The target is a secreted protein from Salmonella enterica, and the sequence used here may be just one domain of it. Its binding site is a mostly helical surface, where hydrophobic side chains lie beside several acidic ones.

Target sequence: MTLRYPALLTPLLMMFAFSVHGEPPLPQDVQHFLSNAEMCQHLAGEWDSSLPEEDKKDIEKGINTWCPPAKKALPGLREKYKENKEIIKKLSEYDF

The starting design is an 88-residue minibinder: GPRLFLMLTVQADSAEEALEKALAEIQKALPDARLSARLVKKESEDRLTFQVIADFPDGEATYLRVRIWKASLGNYNITVQSHSEPDQ

In silico complex, binder last:
């Protein structure tokens, strides 16, 4: 006669296996870069020579706010995280 | 009317919540305005474009384009831009 305990043990094991391990967050310097780089890329894509001059100036001001910190940070982040394939893949989405 | 250009990143559980936060920030920048929003384009549940009209007591109006999209980090990016061409 086999003993039957599957219901009590199985749900408990499944709950423990998935609740304990979260994905590690990206490092703060990478997160800061991504925030700047995404806004920079968006604003650069919004700029168009045919826009009214006032609209171009607003977008250019935004570009000058968000793009320089991202451009400055990118080479150092590539070197710092060169052995982290996940981070390097994210950084490779930007070509400053 | 006054020109407005805002760039925000907000924590939100939906693009609709992100819009509410964008309207609150616009209201802070334009305290005398009555705001109304109309969806102009929906590229996905997480990528929307609204026209926001700011009506002032003197009868002037300002037209704003509000673009909202989900960032790679899971929060929302928002741009608010004055429109030189107010209609569509």
């Amino acid at each position: 006669m086999t003993l039957r305990y599957p219901a009590l043990l199985t749900p408990l094991l499944m709950m423990f296996a998935f609740s304990v391990h979260g994905e590690p967050p990206l490092p703060q310097d990478v997160q800061h870069f991504l925030s700047n780089a995404e806004m920079c890329q968006h604003l650069a894509g919004e700029w168009d020579s045919s826009l009214p001059e006032e609209d171009k100036k607003d977008i250019e001001k935004g570009i000058n706010t968000w793009c320089p910190p991202a451009k400055k940070a990118l080479p150092g982040l590539r070197e710092k995280y060169k052995e982290n394939k996940e981070i390097i893949k994210k950084l490779s989405e930007y070509d400053f | 009317g006054p020109r407005l250009f805002l760039m925000l990143t907000v924590q939100a559980d939906s693009a609709e919540e992100a819009l509410e936060k964008a309207l609150a920030e616009i209201q802070k920048a334009l305290p005398d305005a009555r705001l109304s929003a109309r969806l102009v384009k929906k590229e996905s549940e997480d990528r929307l474009t609204f026209q926001v009209i700011a009506d002032f007591p003197d009868g002037e109006a300002t037209y704003l384009r509000v673009r909202i999209w989900k960032a790679s980090l899971g929060n929302y990016n928002i741009t608010v831009q004055s429109h030189s061409e107010p209609d569509q």

Every structure and binding outcome described here is a computational prediction, and none is a measurement.

At the start, Phe5 and Met7 on the binder's strand 1, Arg67 and Trp69 on strand 4, and Asn77 on strand 5 meet the target, along with several loop residues. Each mutant is made from the working design, the best binder so far, and is compared with it. Mutated residues always belong to the binder.

## Mutant 1: Glu85

Arginine goes in place of Glu85, a loop residue with no lasting target contact. The mutant comes out behind in the prediction and is dropped. The model cannot place it reliably on the target, a result the contacts do not explain.

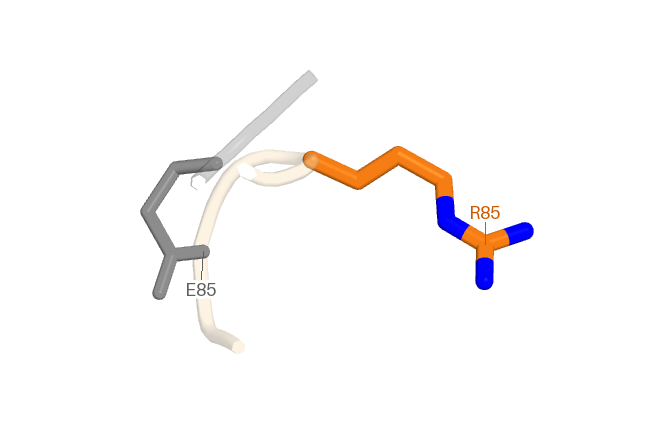
Arginine (orange) in place of Glu85 (gray), overlaid on the earlier pose; target residues, blue in close-ups, are too distant to appear. These views use one predicted model apiece and draw its polar contacts as dashes; the text goes by what most predictions agree on, which may be fewer bonds.

## Mutant 2: Met7 and Gln81

This mutant has proline in place of Met7 and arginine in place of Gln81. Met7 rests against the target's Met39, Leu43, Gly62 and Trp66, while Gln81, on strand 5, only grazes its Glu46 and Ile59.

The pair gives a predicted gain and enters the working design. Pro7 keeps the contacts with Met39 and Trp66, and Arg81 forms a salt bridge with Glu46. The binder's Arg67 stops packing against that glutamate but retains its own salt bridge. The added charge pairing may outweigh the smaller hydrophobic contact, though neither mutation can be credited alone.

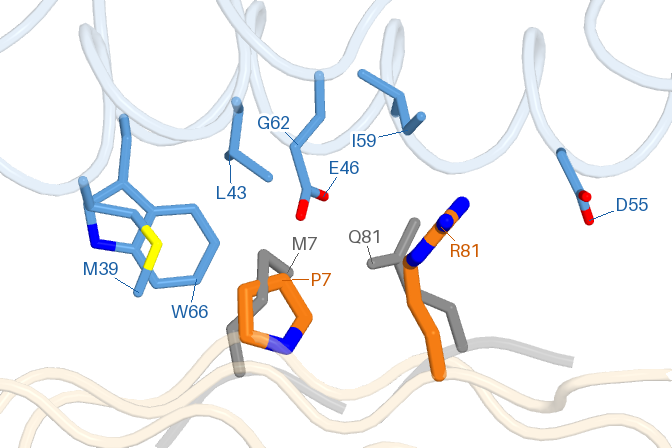
Proline in place of Met7 and arginine in place of Gln81, with target Met39, Leu43, Glu46 and Trp66.

## Mutant 3: Phe5

Arginine is tried in place of Phe5, which now lies against the target's Leu43 and Asp58. The predicted loss is large, so phenylalanine stays. No dependable binding arrangement emerges. Arginine could in principle pair with Asp58, but its charged tip is probably a poor substitute for a ring beside Leu43.

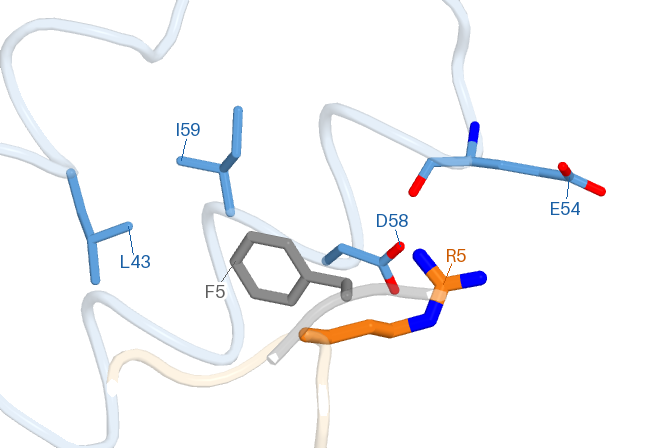
Arginine in place of Phe5, overlaid on the earlier pose, with target Leu43, Glu54, Asp58 and Ile59.

## Mutant 4: Arg67 and Arg81

Proline in place of Arg67 comes with tyrosine in place of Arg81. Both arginines form salt bridges with the target's Glu46. By the model, this mutant is far less likely to bind, and both are retained. Its position on the target is uncertain. Losing the charge pairing may be responsible, or proline, which lacks a backbone NH, may disturb strand 4; the effects cannot be separated.

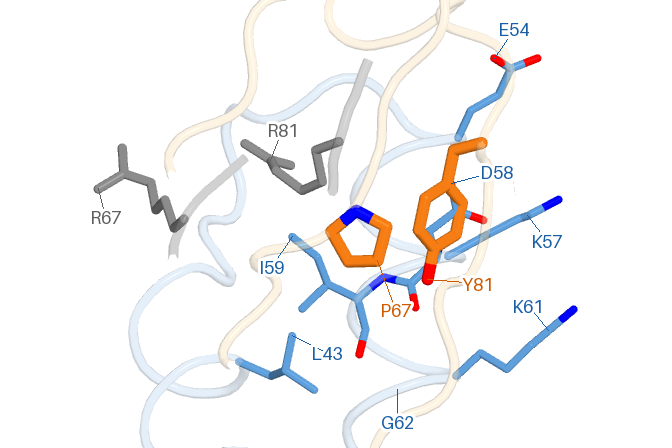
Proline in place of Arg67 and tyrosine in place of Arg81, overlaid on the earlier pose, with target residues including Leu43, Asp58 and Ile59.

## Mutant 5: Phe5 and Thr9

Strand 1 receives tryptophan in place of both Phe5, which touches the target's Leu43 and Asp58, and Thr9, which touches its Ser35. The mutant comes out far behind in the prediction and is set aside. The model finds no convincing fit. The bulky rings may crowd the interface, but either could be at fault.

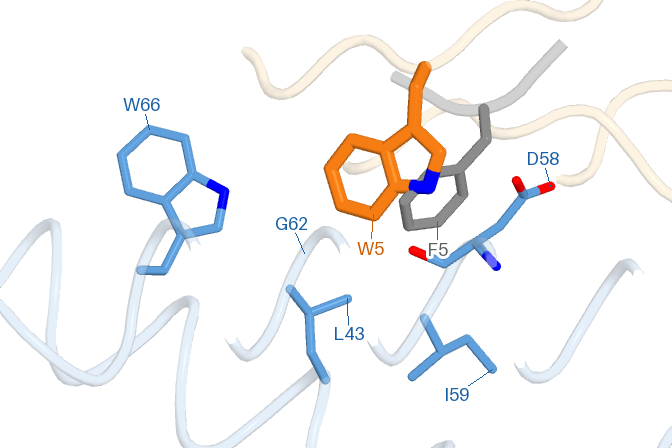
Tryptophan in place of Phe5, with target Leu43, Asp58, Ile59, Gly62 and Trp66.

## Mutant 6: Arg3

Lysine goes in place of Arg3. This loop arginine forms salt bridges with the target's Glu54, Asp55 and Asp58, and it also leans on Glu54 and hydrogen-bonds to its backbone.

A large predicted gain follows, and Lys3 is carried forward. It still rests against Glu54 and pairs with Asp55 and Asp58, while the binder's Thr9 gains contact with the target's Trp66. Lysine makes fewer polar links than arginine, so those alone do not explain the gain. Perhaps its compact charged group lets strand 1 settle more comfortably.

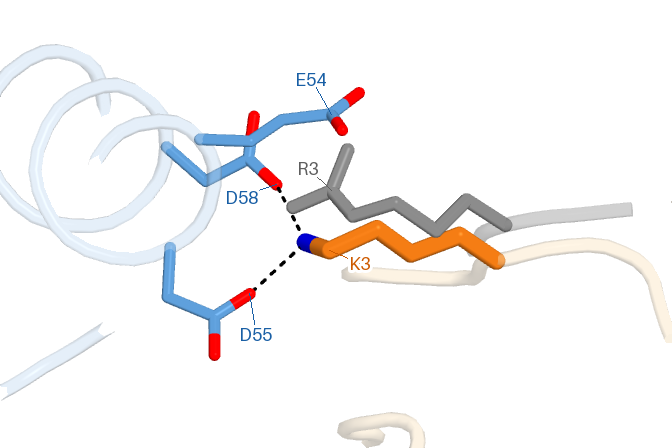
Lysine in place of Arg3, with target Glu54, Asp55 and Asp58.

## Mutant 7: Thr79

On strand 5, methionine stands in place of Thr79, which touches the target's Met39 and His42 and hydrogen-bonds to the histidine. The result is a large predicted loss, and threonine stays. The complex is no longer modelled with confidence. Methionine lacks the hydroxyl and is longer, so it probably gives up the hydrogen bond while demanding more room.

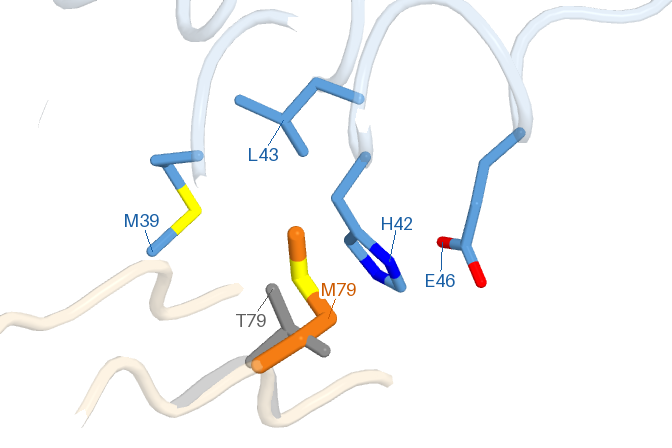
Methionine in place of Thr79, overlaid on the earlier pose, with target Met39, His42, Leu43 and Glu46.

## Mutant 8: Phe5

Methionine is put in place of Phe5, whose ring now contacts the target's Leu43, Asp58 and Ile59. The model rates this mutant much less likely to bind, and it is discarded. It has no reliable placement, which suggests that a flexible hydrophobic chain cannot stand in for the flat, rigid ring.

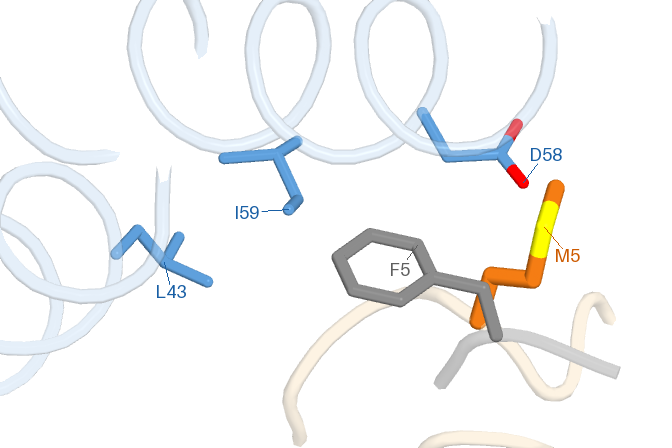
Methionine in place of Phe5, overlaid on the earlier pose, with target Leu43, Asp58 and Ile59.

## Mutant 9: Phe5 and Leu8

Leucine in place of Phe5 is combined with methionine in place of Leu8. Phe5 meets the target's Leu43, Asp58 and Ile59, whereas Leu8, on the same strand, just brushes its Met39 and Trp66. In the prediction the pair falls far behind, and neither is kept. The binding geometry is unresolved. Loss of the phenyl ring would fit the other position 5 results, although Met8 may contribute.

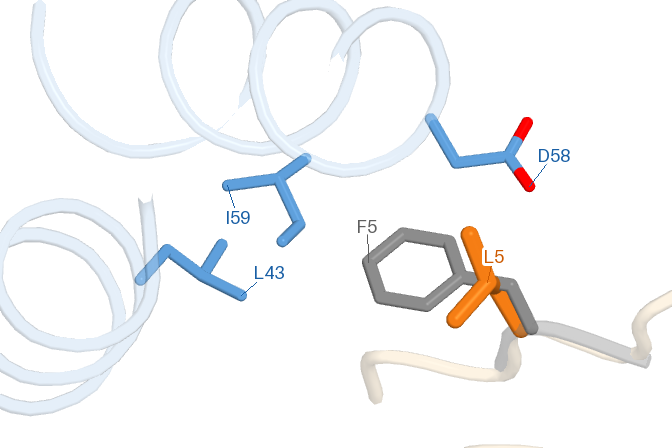
Leucine in place of Phe5, overlaid on the earlier pose, with target Leu43, Asp58 and Ile59.

## Mutant 10: Pro7

Phenylalanine goes in place of Pro7, which sits against the target's Met39 and Trp66. This brings a large predicted loss, so proline remains. The model cannot settle on a complex. Both methionine and proline have fitted here, so the broad aromatic ring may be the wrong shape for the space.

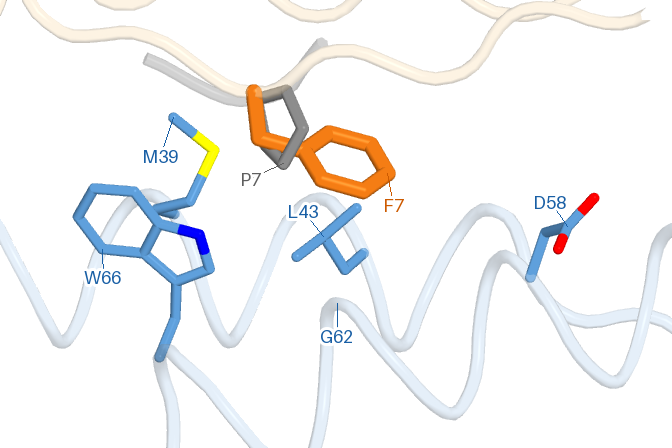
Phenylalanine in place of Pro7, with target Met39, Leu43, Asp58, Gly62 and Trp66.

## Mutant 11: Asn77

Aspartate is tried in place of Asn77, which hydrogen-bonds to the backbone of the target's Ser35 and touches its Met39. The mutant is far less likely to bind, by the model, and is not adopted.

Asp77 still touches Met39 and adds packing and a hydrogen bond with the target's His42, but it loses the backbone bond and sits near the target's Glu38. Elsewhere, binder Arg67 gains packing with target Glu46, and binder Ser72 hydrogen-bonds to Glu38. The binder's Thr9, Trp69 and Ala71 lose contact with the target's Trp66, Met39 and Ser35, respectively. Repulsion between the carboxylates and loss of the amide donor probably outweigh the new contacts.

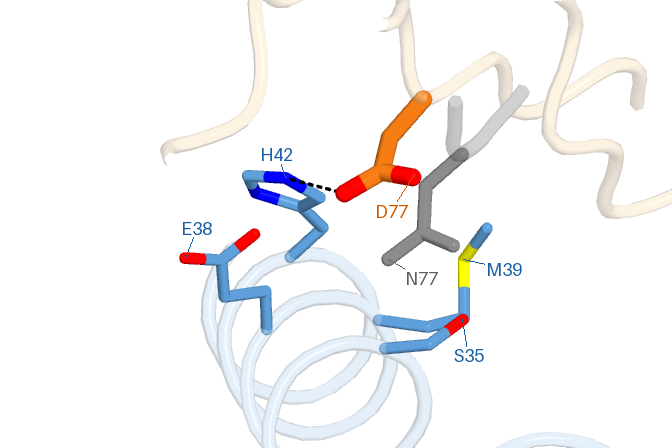
Aspartate in place of Asn77, with target Ser35, Glu38, Met39 and His42.

## Mutant 12: Leu73

Here histidine stands in place of Leu73, a loop residue resting on the target's Pro25. The prediction puts it far behind, and leucine stays. No trustworthy pose results, possibly because the more polar histidine weakens a hydrophobic contact that this working design relies on.

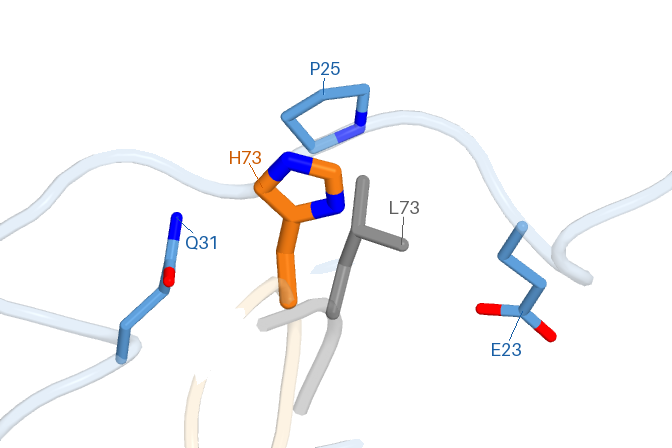
Histidine in place of Leu73, with target Glu23, Pro25 and Gln31.

## Mutant 13: Ala71

In the same loop, histidine goes in place of Ala71, which touches the target's Ser35. The predicted loss is large, leaving the working design as it was. Yet His71 reaches the target's Leu34, Ser35 and Glu38, and the binder's Thr9 gains a hydrogen bond to Ser35. These contacts do not explain the loss; accommodating a bulky polar ring may carry a cost.

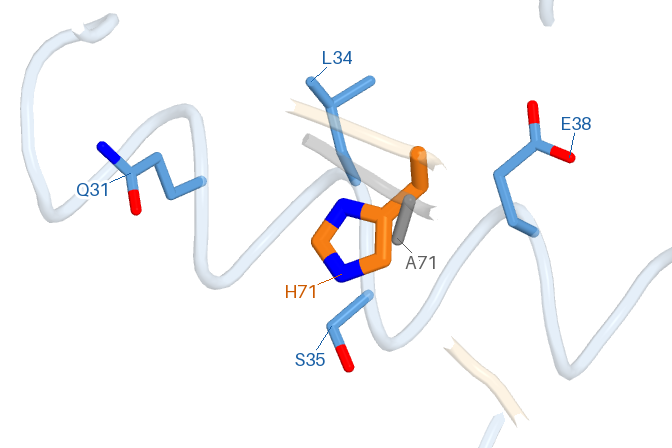
Histidine in place of Ala71, with target Gln31, Leu34, Ser35 and Glu38.

## Mutant 14: Ala71

Proline goes in place of Ala71, the loop residue against the target's Ser35. This mutant comes out ahead in the prediction and becomes the working design. Pro71 touches the target's Leu34, Ser35 and Glu38, just as histidine does. The difference may be that proline covers this patch with a compact nonpolar ring that also stiffens the loop.

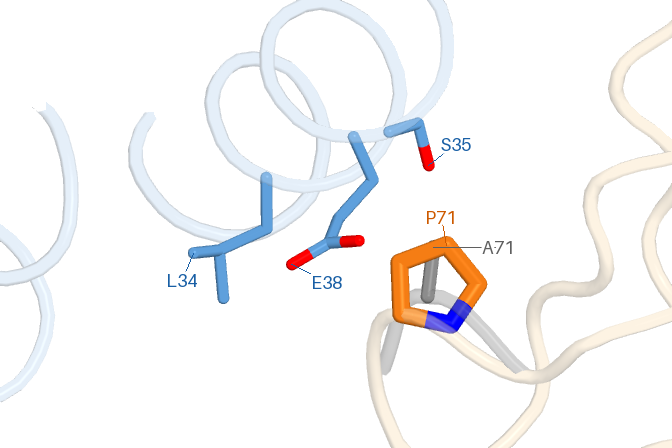
Proline in place of Ala71, with target Leu34, Ser35 and Glu38.

## Mutant 15: Phe5

With Pro71 present, arginine is again put in place of Phe5, the ring against the target's Leu43, Asp58 and Ile59. The model finds binding far less likely, and Phe5 is retained. The mutant again lacks a well-defined position, consistent with a need for the phenyl ring.

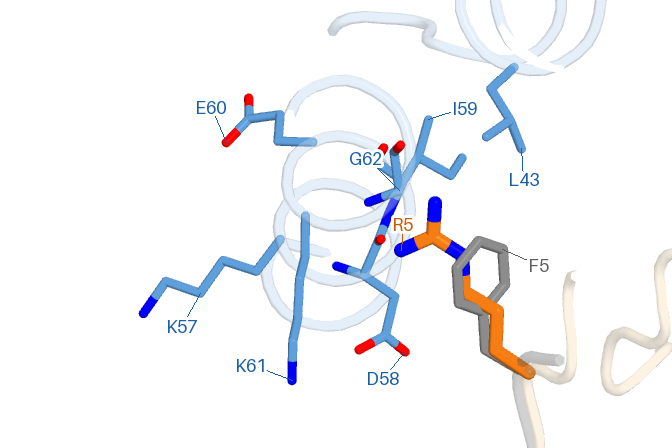
Arginine in place of Phe5, overlaid on the earlier pose, with target residues including Leu43, Asp58 and Ile59.

## Mutant 16: Glu85

Arginine returns in place of Glu85, which still has no persistent target partner. The mutant comes out about level in the prediction and is not carried forward. Arg85 finds no steady partner either, so the earlier loss seems to depend on the surrounding design.

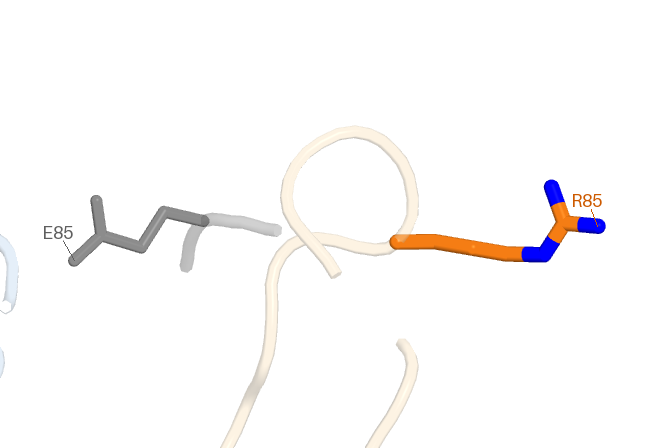
Arginine in place of Glu85, with the old binder overlaid on the new pose and no target residue near enough to draw.

## Mutant 17: Glu85

Lysine is tried in place of the same unengaged Glu85. There is essentially no predicted gain or loss, and glutamate stays. Lys85 also makes no lasting contact, suggesting that positive charge does little for this acidic site without a partner in reach.

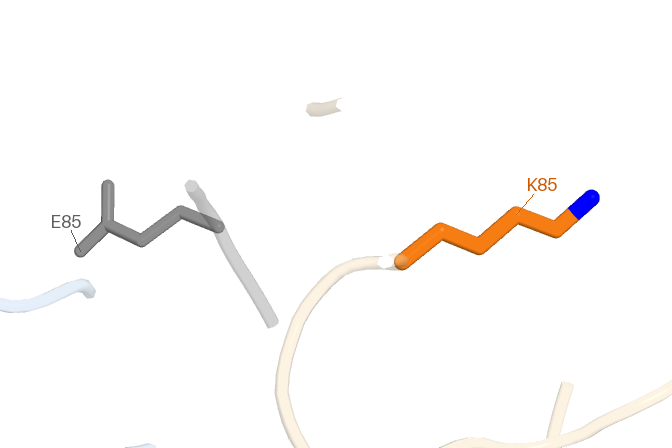
Lysine in place of Glu85, with the old binder overlaid on the new pose and no target residue near enough to draw.

## Mutant 18: Leu73

Histidine again goes in place of Leu73, which now only skims the target's Gln31. By the model, the mutant is about as likely to bind as the working design, which keeps leucine. His73 makes the same glancing contact. Unlike in mutant 12, there is no packing against the target's Pro25 to lose, which may explain the tolerance.

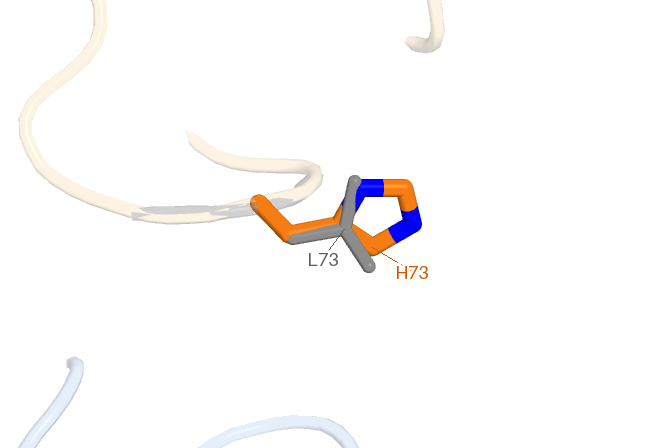
Histidine in place of Leu73, with no target residue near enough to draw.

## The resulting design and its interface

The best design overall is mutant 14, which carries lysine in place of Arg3, proline in place of Met7, proline in place of Ala71 and arginine in place of Gln81. It comes out far ahead of the start in the prediction.

Final sequence: GPKLFLPLTVQADSAEEALEKALAEIQKALPDARLSARLVKKESEDRLTFQVIADFPDGEATYLRVRIWKPSLGNYNITVRSHSEPDQ

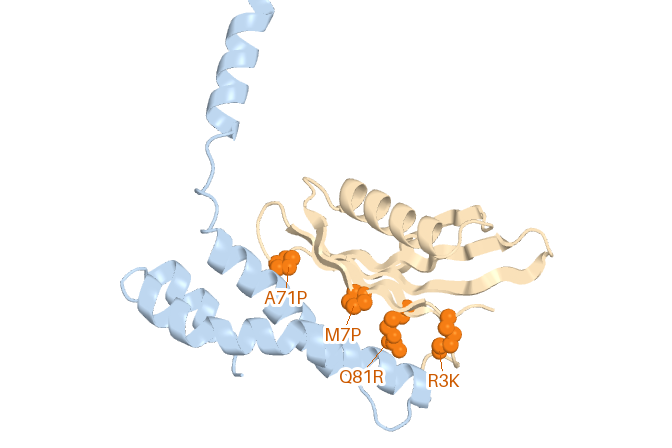
The final complex, with the target pale blue, the binder pale orange and side chains that differ from the start as orange spheres.

The predictions favor positive charge placed directly beside the target's acids: binder Lys3 by Glu54 and Asp55, and binder Arg81 paired with Glu46. On strand 1 they favor phenylalanine at position 5, against the target's Leu43, Asp58 and Ile59. Compact side chains follow it, with Pro7 against the target's Met39 and Trp66, and Thr9 also meeting that tryptophan. The gain from Pro7 and Arg81 is seen only as a pair.

Around the target's Met39 and His42, the favored design keeps the aromatic Trp69 and the small, hydrogen-bonding Thr79. Neutral amides at binder positions 77 and 75 bond to the target's Ser35 backbone and Gln31, respectively, while a rigid Pro71 covers its Leu34, Ser35 and Glu38.

The predictions argue against replacing Phe5, putting a bulky ring at position 7 or 71 or methionine at 79, placing an acid at 77 beside the target's Glu38, or exchanging Arg67 and Arg81 together for proline and tyrosine. The mutations tried at the peripheral positions 73 and 85 bring no predicted gain.